Binding a charged and aromatic surface on the restriction alleviation protein Lar

A surface that mixes charges with aromatic rings poses two problems for a binder. Charged groups need partners if they are to give up their water, while rings need neighbors that match their shape. This site on the bacterial restriction alleviation protein Lar presented both, with many lysines and arginines, a few glutamates, and several tyrosines and phenylalanines. All structures described here were computer models, and the binding outcomes were predicted from them rather than measured.

The target sequence was: MSAPAKKTPWNPSRKAMARVSNPLPAPEQCPYCGGPVQIVNNGEIYGRVYGEWPWAYLCRPCDAYVGMHPFTHIPLGTLADRETREARKSAKAPFEALHRSRLMDRDTAYRLLAERLGIPQAECHFGWFDPDLCARAKQAAESILREYLP

The starting design, a 92-residue minibinder, was: NEMARRVRAAYREIVDHIREHFPGDYDEIMRFLRKLIRKLRAGGHTEDDRHDLVDDFFDEFFGDFPRDDPAVHILYLLFEQLVSLRMRLAAQ

This is the structural model for those sequences.
Amino acid sequence: MSAPAKKTPWNPSRKAMARVSNPLPAPEQCPYCGGPVQIVNNGEIYGRVYGEWPWAYLCRPCDAYVGMHPFTHIPLGTLADRETREARKSAKAPFEALHRSRLMDRDTAYRLLAERLGIPQAECHFGWFDPDLCARAKQAAESILREYLP
Amino acid sequence: NEMARRVRAAYREIVDHIREHFPGDYDEIMRFLRKLIRKLRAGGHTEDDRHDLVDDFFDEFFGDFPRDDPAVHILYLLFEQLVSLRMRLAAQ
Repeated sequence: MSAPAKKTPWNPSRKAMARVSNPLPAPEQCPYCGGPVQIVNNGEIYGRVYGEWPWAYLCRPCDAYVGMHPFTHIPLGTLADRETREARKSAKAPFEALHRSRLMDRDTAYRLLAERLGIPQAECHFGWFDPDLCARAKQAAESILREYLP
Repeated sequence: NEMARRVRAAYREIVDHIREHFPGDYDEIMRFLRKLIRKLRAGGHTEDDRHDLVDDFFDEFFGDFPRDDPAVHILYLLFEQLVSLRMRLAAQ
């Protein structure tokens, strides 16, 4: 019997695909410029190749990209330009403090954040947020922290 | 041997990345890494198990969303690489 074909985004792992809850569709058009989105090696983005699943979605004119869940073609979030990536990073810090400081578990932190944002918990993913929602999420997470810290 | 050398290089790369991007979390991330290595040394892992091991450890430390941050995404990929190399080494 021949060796199994190497997995790629065009021939992904069925188990890996099935593990992703609430999967986003692969981006075909850039939300910033409307142009095409390409699958690229992550060395183009990070300056060298990382990992055994080195694939990402990239819109070059916008410098907008997102990686994939390993061994899938499912994006880790929406295609994000620099402003969006920086906003997501800034918003995540106070949120992560909620469970890292043992004030609450991760599920409770997401439930409270979603409640404060007025969105369903199933939609409460930082990798889906635009910069405006990131700003609101940051403020909400900081408010929750103040309520639980002595 | 050559595989063992690759494992050591992958490990050093992880340590360097943590020191540069997650210095305040170094001890905690290293504790998780040692737990992962201990599970790998226990053996009996399939390719699907490798995927699960990396995801489970990363979700425990970074939660559901951290992988869109470039520094977190790269750390995930480095962990995945180390796991893959150690499983190949154990199979020799």

The binder met Lar mainly through its third and fourth helices and the loop between them. Helix 3 offered acidic side chains to target Lys15 and Arg19, the loop lay near target Leu76, Arg88 and Lys89, and helix 4 ran past target Tyr46, Tyr50 and Glu52. Each variant was made from the best design so far, called the incumbent, and compared with it. Substitutions always refer to the binder.

Phe65Gly ranked higher than the starting design. In the binder's loop, the phenylalanine had only grazed target Lys92, and the glycine made similarly faint contact with target Leu76. Helix 4 also adjusted: binder Gln81 settled against target Gly51 and Glu52, while binder Leu77 left that glycine and binder Ser84 lost its hydrogen bond to that glutamate. Glycine permits backbone angles that other residues resist, so it may have let the loop and helix sit more comfortably. This variant became the incumbent.

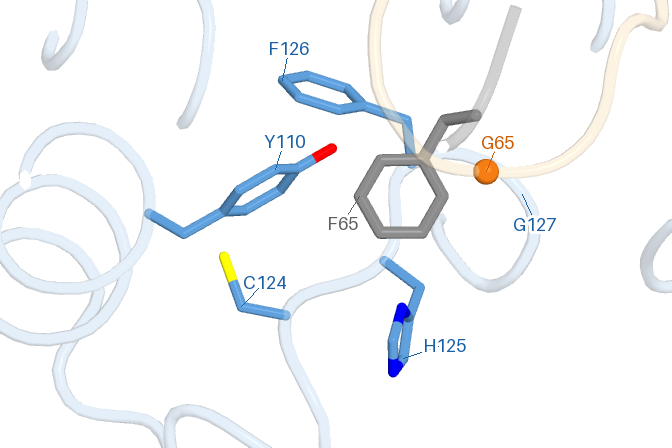
Phe65Gly is shown with the old side chain in gray, the new residue in orange, and target Tyr110, His125, Phe126 and Gly127 in blue. Here and below, any dashes link polar atoms that lie close in one sampled model; the text follows the consensus of the predictions, so the two can differ.

Glu80Ala left predicted affinity about where it was. The glutamate, on helix 4, had rested against target Pro70, which the shorter alanine scarcely reached. Binder Glu60 and Phe62 gained backbone hydrogen bonds to target Arg106 and Lys92, respectively, and binder Asp69 moved off target Lys89. Either these changes balanced or the glutamate had contributed little. The incumbent was kept.

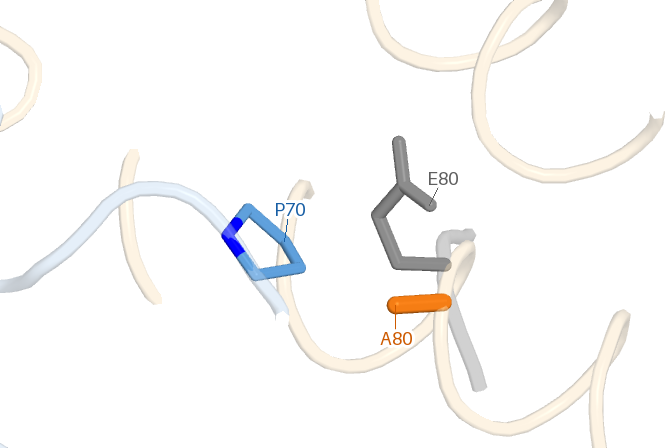
Glu80Ala is shown beside target Pro70.

Phe62Ser ranked about level with the incumbent and was not adopted. On helix 3, the ring had only brushed target Lys92, Glu96 and Arg100. The serine made a backbone hydrogen bond to target Lys92, while neighboring binder Phe61 lost its packing against target Arg100. Despite its size, the ring at position 62 apparently did little for the interface.

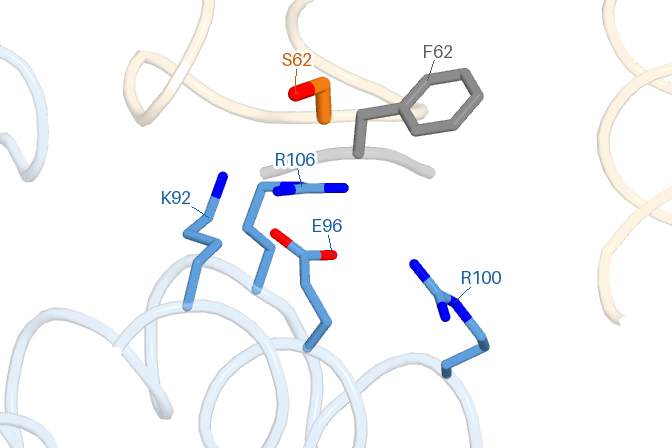
Phe62Ser is shown with target Lys92, Glu96, Arg100 and Arg106.

With Ile74Asn, predicted affinity fell sharply. The isoleucine on helix 4 had lain against target Tyr46 and Tyr50, and the variant could not be placed reliably on the target. Asparagine is similar in size, but its amide needs hydrogen bonds to compensate for burial. The likely cost was a polar group where the tyrosines had met hydrocarbon, and the isoleucine stayed.

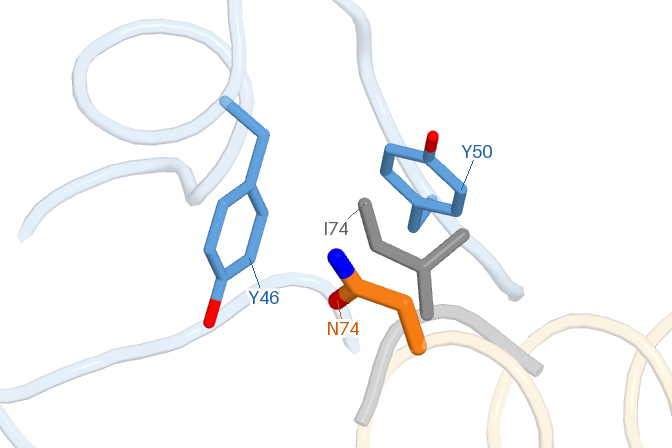
Ile74Asn is shown with target Tyr46 and Tyr50.

Pro66Phe/His73Leu was strongly disfavored by the calculation. The loop proline had made a backbone hydrogen bond to target Lys92, and the histidine on helix 4 had hydrogen bonded to target Tyr46 while contacting both it and target Leu76. No dependable model of the new complex emerged. Leucine cannot form that side-chain hydrogen bond, and phenylalanine adds bulk while removing proline's restraint on the loop. Either could have mattered, and both were discarded.

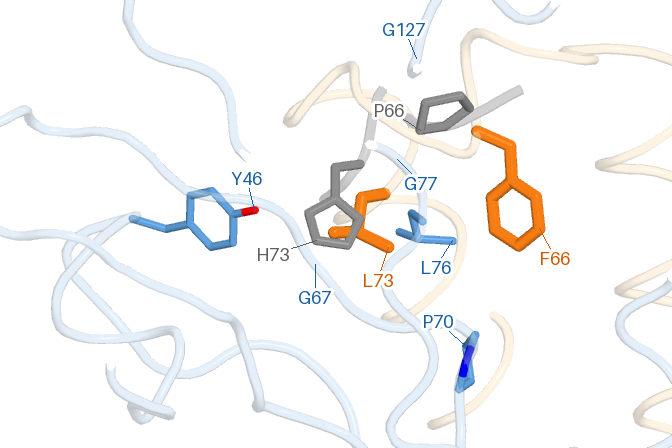
Pro66Phe/His73Leu is shown with target Tyr46, Pro70, Leu76 and nearby glycines.

Pro70Phe ranked lower. The binder's Pro70, at the beginning of helix 4, had sat against target Tyr46, but the position of the phenylalanine variant was uncertain. Proline is compact and well suited to the first turn of a helix, so a large ring may have crowded the contact or disturbed the backbone. The proline was retained.

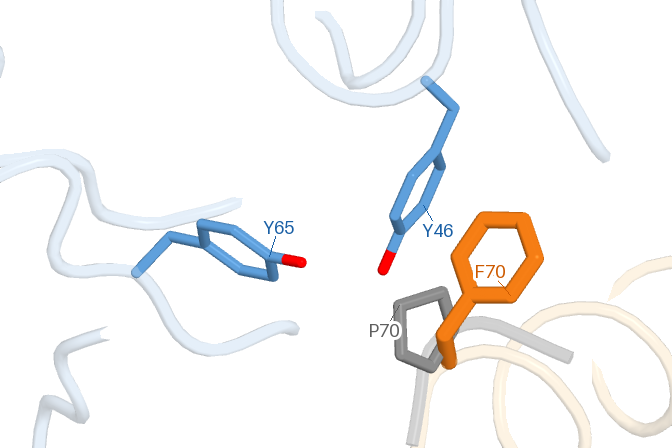
Pro70Phe is shown with target Tyr46 and Tyr65.

Asp64Phe was expected to reduce affinity. This loop position kept its packing and backbone hydrogen bond with target Tyr110, and the new ring also reached target His125. Elsewhere, binder Phe62 gained a backbone hydrogen bond to target Lys92, and binder Asp68 lost contact with target Arg85. These contacts did not clearly explain the decline, although removing a negative charge near such a basic surface may have been costly. The aspartate remained.

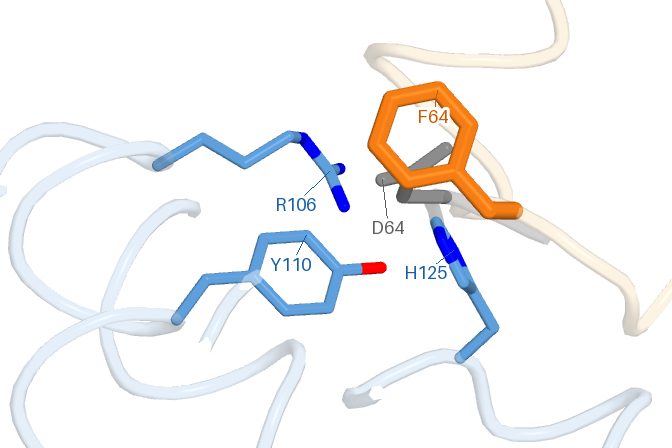
Asp64Phe is shown with target Arg106, Tyr110 and His125.

Leu77Met lowered predicted affinity and was set aside. The leucine on helix 4 had pressed against target Tyr50, and the methionine variant gave no trustworthy binding arrangement. Both residues are hydrophobic, but methionine is unbranched and has more flexibility to lose on binding. The result suggested that shape mattered here as well as hydrophobicity.

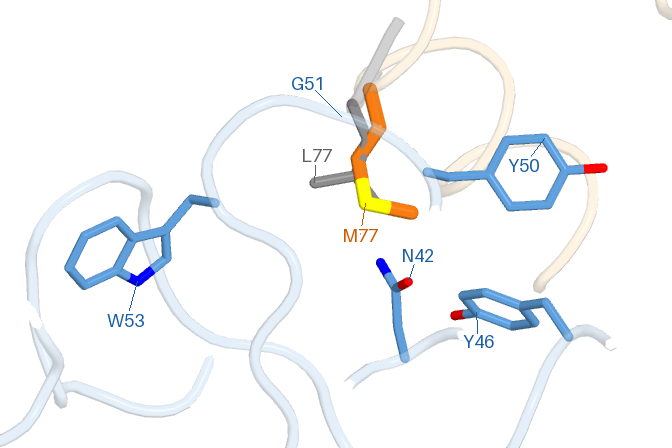
Leu77Met is shown with target Asn42, Tyr46, Tyr50, Gly51 and Trp53.

Asp68Glu was disfavored by the calculation. The loop aspartate had formed a salt bridge with target Arg88 and leaned on target Arg85, whereas the glutamate complex was too uncertain to interpret. Because the charge was unchanged, the extra methylene group may have carried the carboxylate out of position. The incumbent stood.

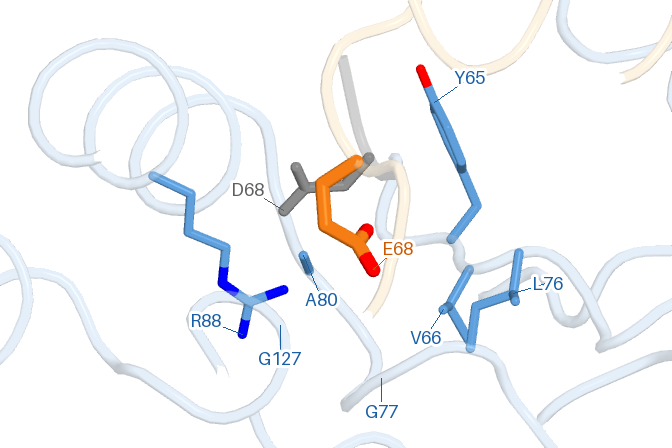
Asp68Glu is shown with target Tyr65, Val66, Leu76, Gly77 and Arg88.

With Glu80His, predicted affinity rose. The histidine lay against target Pro70, as the glutamate had. Binder Phe61 gained a backbone hydrogen bond to target Arg106 and binder Tyr76 reached target Leu76, although binder Leu78 left target Tyr50. Aromatic rings often pack well against proline. Since removing the acid with alanine had made little difference, the ring was a more plausible source of the gain than the loss of charge. This variant became the incumbent, carrying Gly65 and His80.

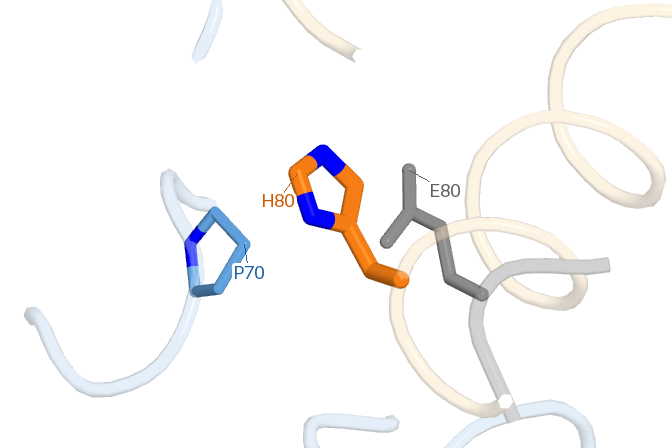
Glu80His is shown beside target Pro70.

Glu28Asp/Arg88Pro ranked lower and was dropped. Position 28, on helix 2, had no lasting contact with Lar as either acid. The binder's Arg88, on helix 4, had formed a salt bridge with target Glu52, and proline offered nothing in its place. The lost ion pair and proline's tendency to break helices made position 88 the likelier cause, though the paired substitutions could not establish that.

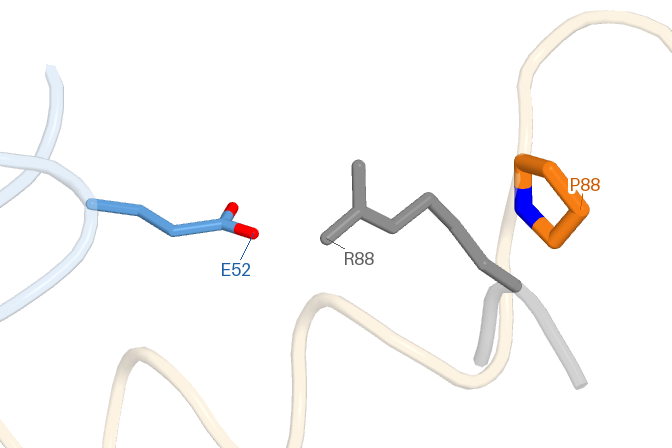
Arg88Pro is shown beside target Glu52.

Asp68Ile was expected to weaken binding. The isoleucine exchanged the aspartate's salt bridge to target Arg88 and contact with target Arg85 for packing against target Arg88, Lys92 and Phe126. Binder Asp64 gained contacts, including hydrogen bonds to target Tyr110 and the backbone of target Phe126. However, binder Pro66 came away from target Gly77 and Gly127, and binder Tyr76 from target Leu76. Together with the glutamate result, this suggested that the position suited a side chain both short and acidic. Aspartate was kept.

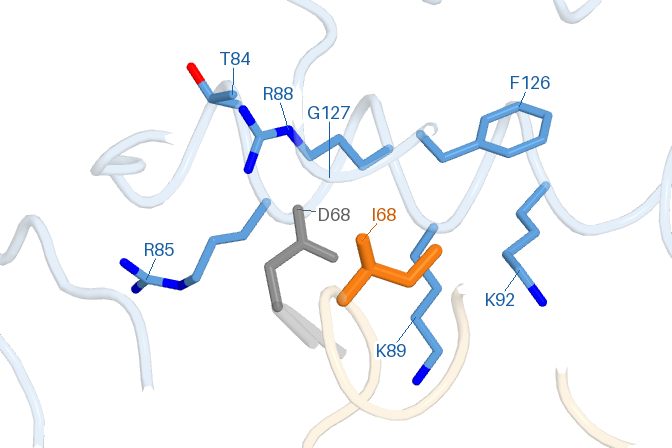
Asp68Ile is shown with target Arg85, Arg88, Lys89, Lys92 and Phe126.

Asp59Glu ranked below the incumbent. In the incumbent, this helix 3 aspartate had no persistent contact with Lar, whereas the glutamate made a backbone hydrogen bond to target Arg106. Binder Leu78 and Ser84 gained packing against target Tyr50 and Glu52, respectively, while binder Asp64 and Tyr76 lost theirs against target His125 and Leu76. This mixed exchange gave no clear reason for the result, and the substitution was not carried forward.

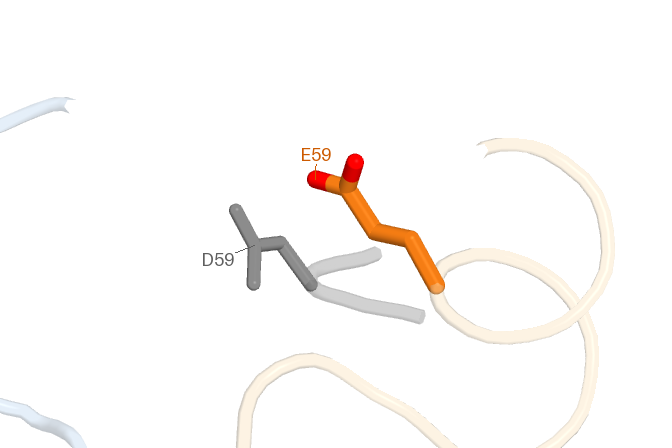
Asp59Glu is shown with no target residue near enough to be drawn.

For His73Asn, predicted affinity fell. Asparagine preserved the hydrogen bond to target Tyr46 but lost the histidine's packing against it, and binder Pro66 slipped off target Gly77. The hydrogen bond alone therefore seemed insufficient, with the imidazole ring probably supplying useful contact surface as well. That reading also fit the earlier variant containing leucine here, and histidine stayed.

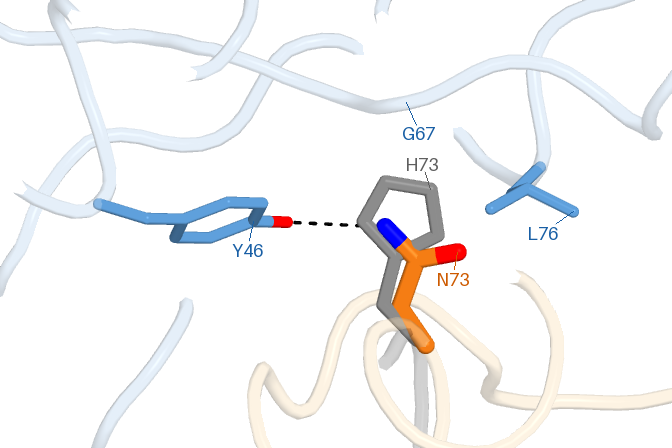
His73Asn is shown with target Tyr46, Gly67 and Leu76.

Leu77Thr ranked far lower. The leucine had contacted target Tyr50, and with threonine the binder found no well-defined place on Lar. Threonine is shorter, more polar and less inclined to form a helix. Its penalty was larger than that seen for methionine, consistent with a position that needed nonpolar bulk and preferred leucine's shape. The incumbent was unchanged.

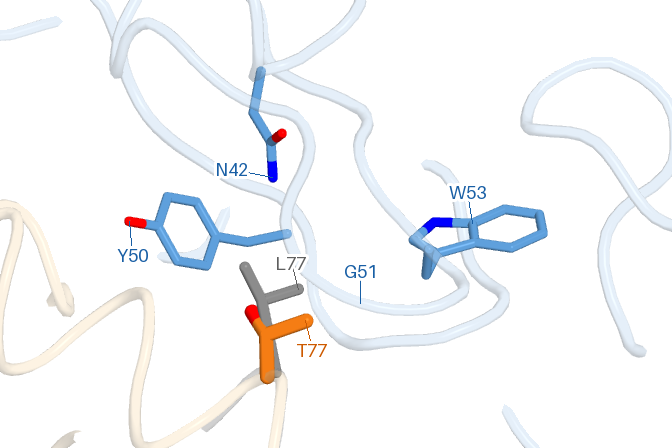
Leu77Thr is shown with target Asn42, Tyr50, Gly51 and Trp53.

Arg88His was disfavored by the calculation and left behind. The salt bridge to target Glu52 disappeared, and the histidine found no stable partner. In the loop, binder Asp64 lost a hydrogen bond to target His125, and binder Asp68 lost contact with target Arg85. Histidine is shorter than arginine and mostly uncharged at neutral pH, so this single substitution supported the inference that the ion pair was valuable.

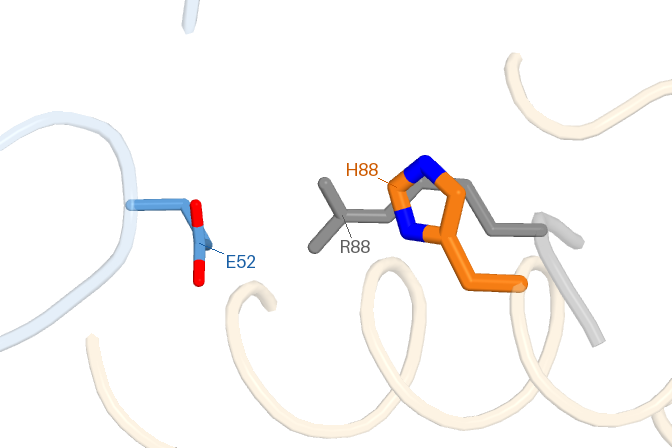
Arg88His is shown beside target Glu52.

Arg67Ala/His80Phe was expected to enhance affinity greatly. In the loop, alanine maintained the arginine's contact with target Leu76, while the phenylalanine extended the histidine's contact with target Pro70 to include target Phe71. On helix 3, binder Arg50 met target Phe71, and binder His51 gained packing against target Arg19 and a hydrogen bond to the backbone of target Pro70. Binder Asp64 lost its hydrogen bond to target His125, and binder Pro66 left target Gly77 and Gly127. The phenyl ring may have covered the nonpolar patch better, and removing arginine may have eased repulsion from the basic surface, but the contributions could not be separated. Both substitutions entered the incumbent.

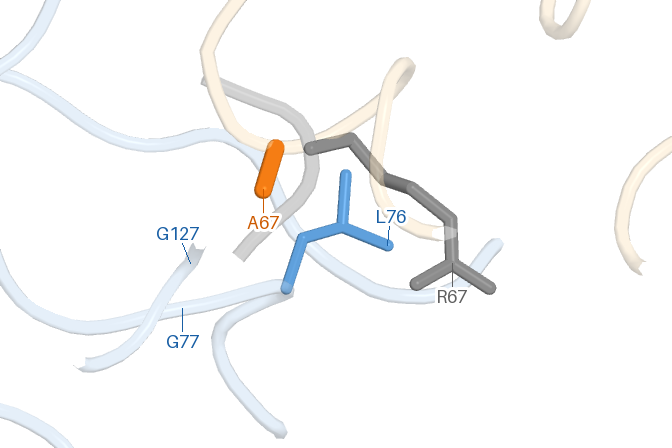
Arg67Ala is shown with target Leu76, Gly77 and Gly127.

With Asp69Leu/Arg88Tyr, predicted affinity fell steeply. The loop aspartate had formed a salt bridge with target Lys89, which leucine could only rest against. Tyrosine lost the arginine's salt bridge to target Glu52 without making a lasting contact of its own, and binder Glu60 lost packing against target His99. Removing ion pairs at both ends of helix 4 plausibly explained the size of the drop, though each one's share was unknown. Neither substitution was kept.

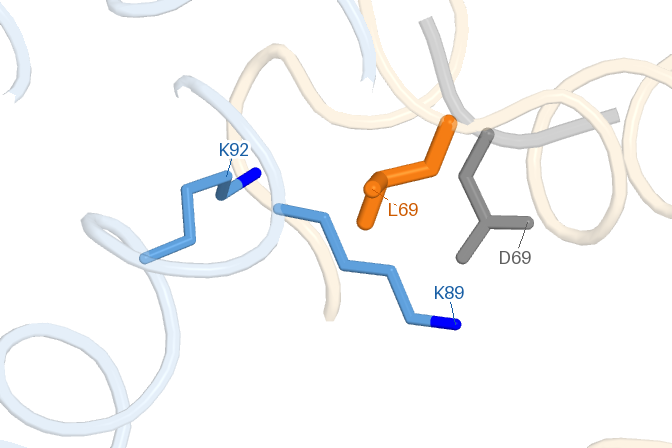
Asp69Leu is shown with target Lys89 and Lys92.

The best design overall carried Phe65Gly/Arg67Ala/Glu80Phe relative to the start. It ranked far higher than the starting design, and its interface was modeled with confidence.

Its sequence was: NEMARRVRAAYREIVDHIREHFPGDYDEIMRFLRKLIRKLRAGGHTEDDRHDLVDDFFDEFFGDGPADDPAVHILYLLFFQLVSLRMRLAAQ

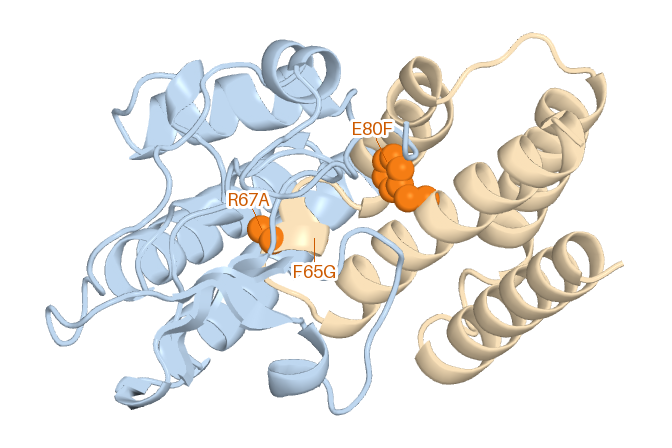
The whole final complex is shown with the target in pale blue, the binder in pale orange, and the side chains that differ from the start as orange spheres.

Against Lar, the predictions favored a closely fitted helix 4. Binder Pro70, Ile74 and Leu77 supplied nonpolar surface for the patch formed by target Tyr46 and Tyr50, and binder His73 offered the first of those tyrosines both a ring and a hydrogen bond. At binder position 80 they favored a ring against target Pro70, with the phenylalanine of the best design also reaching target Phe71. Around this center they favored complementary charges: a short acid at binder position 68, probably acids at 64 and 69 as well, and an arginine at 88 for target Glu52. The best loop had small residues at 65 and 67, although only the glycine was tested alone.

The calculation disfavored small polar residues at binder positions 74 and 77, phenylalanine at 64 or 70, and variants that gave up the salt bridges at 68, 69 or 88. Even conservative exchanges, such as glutamate for aspartate at 59 or 68 and methionine for leucine at 77, lowered predicted affinity, so the predictions favored matching side-chain length and shape as closely as charge and polarity.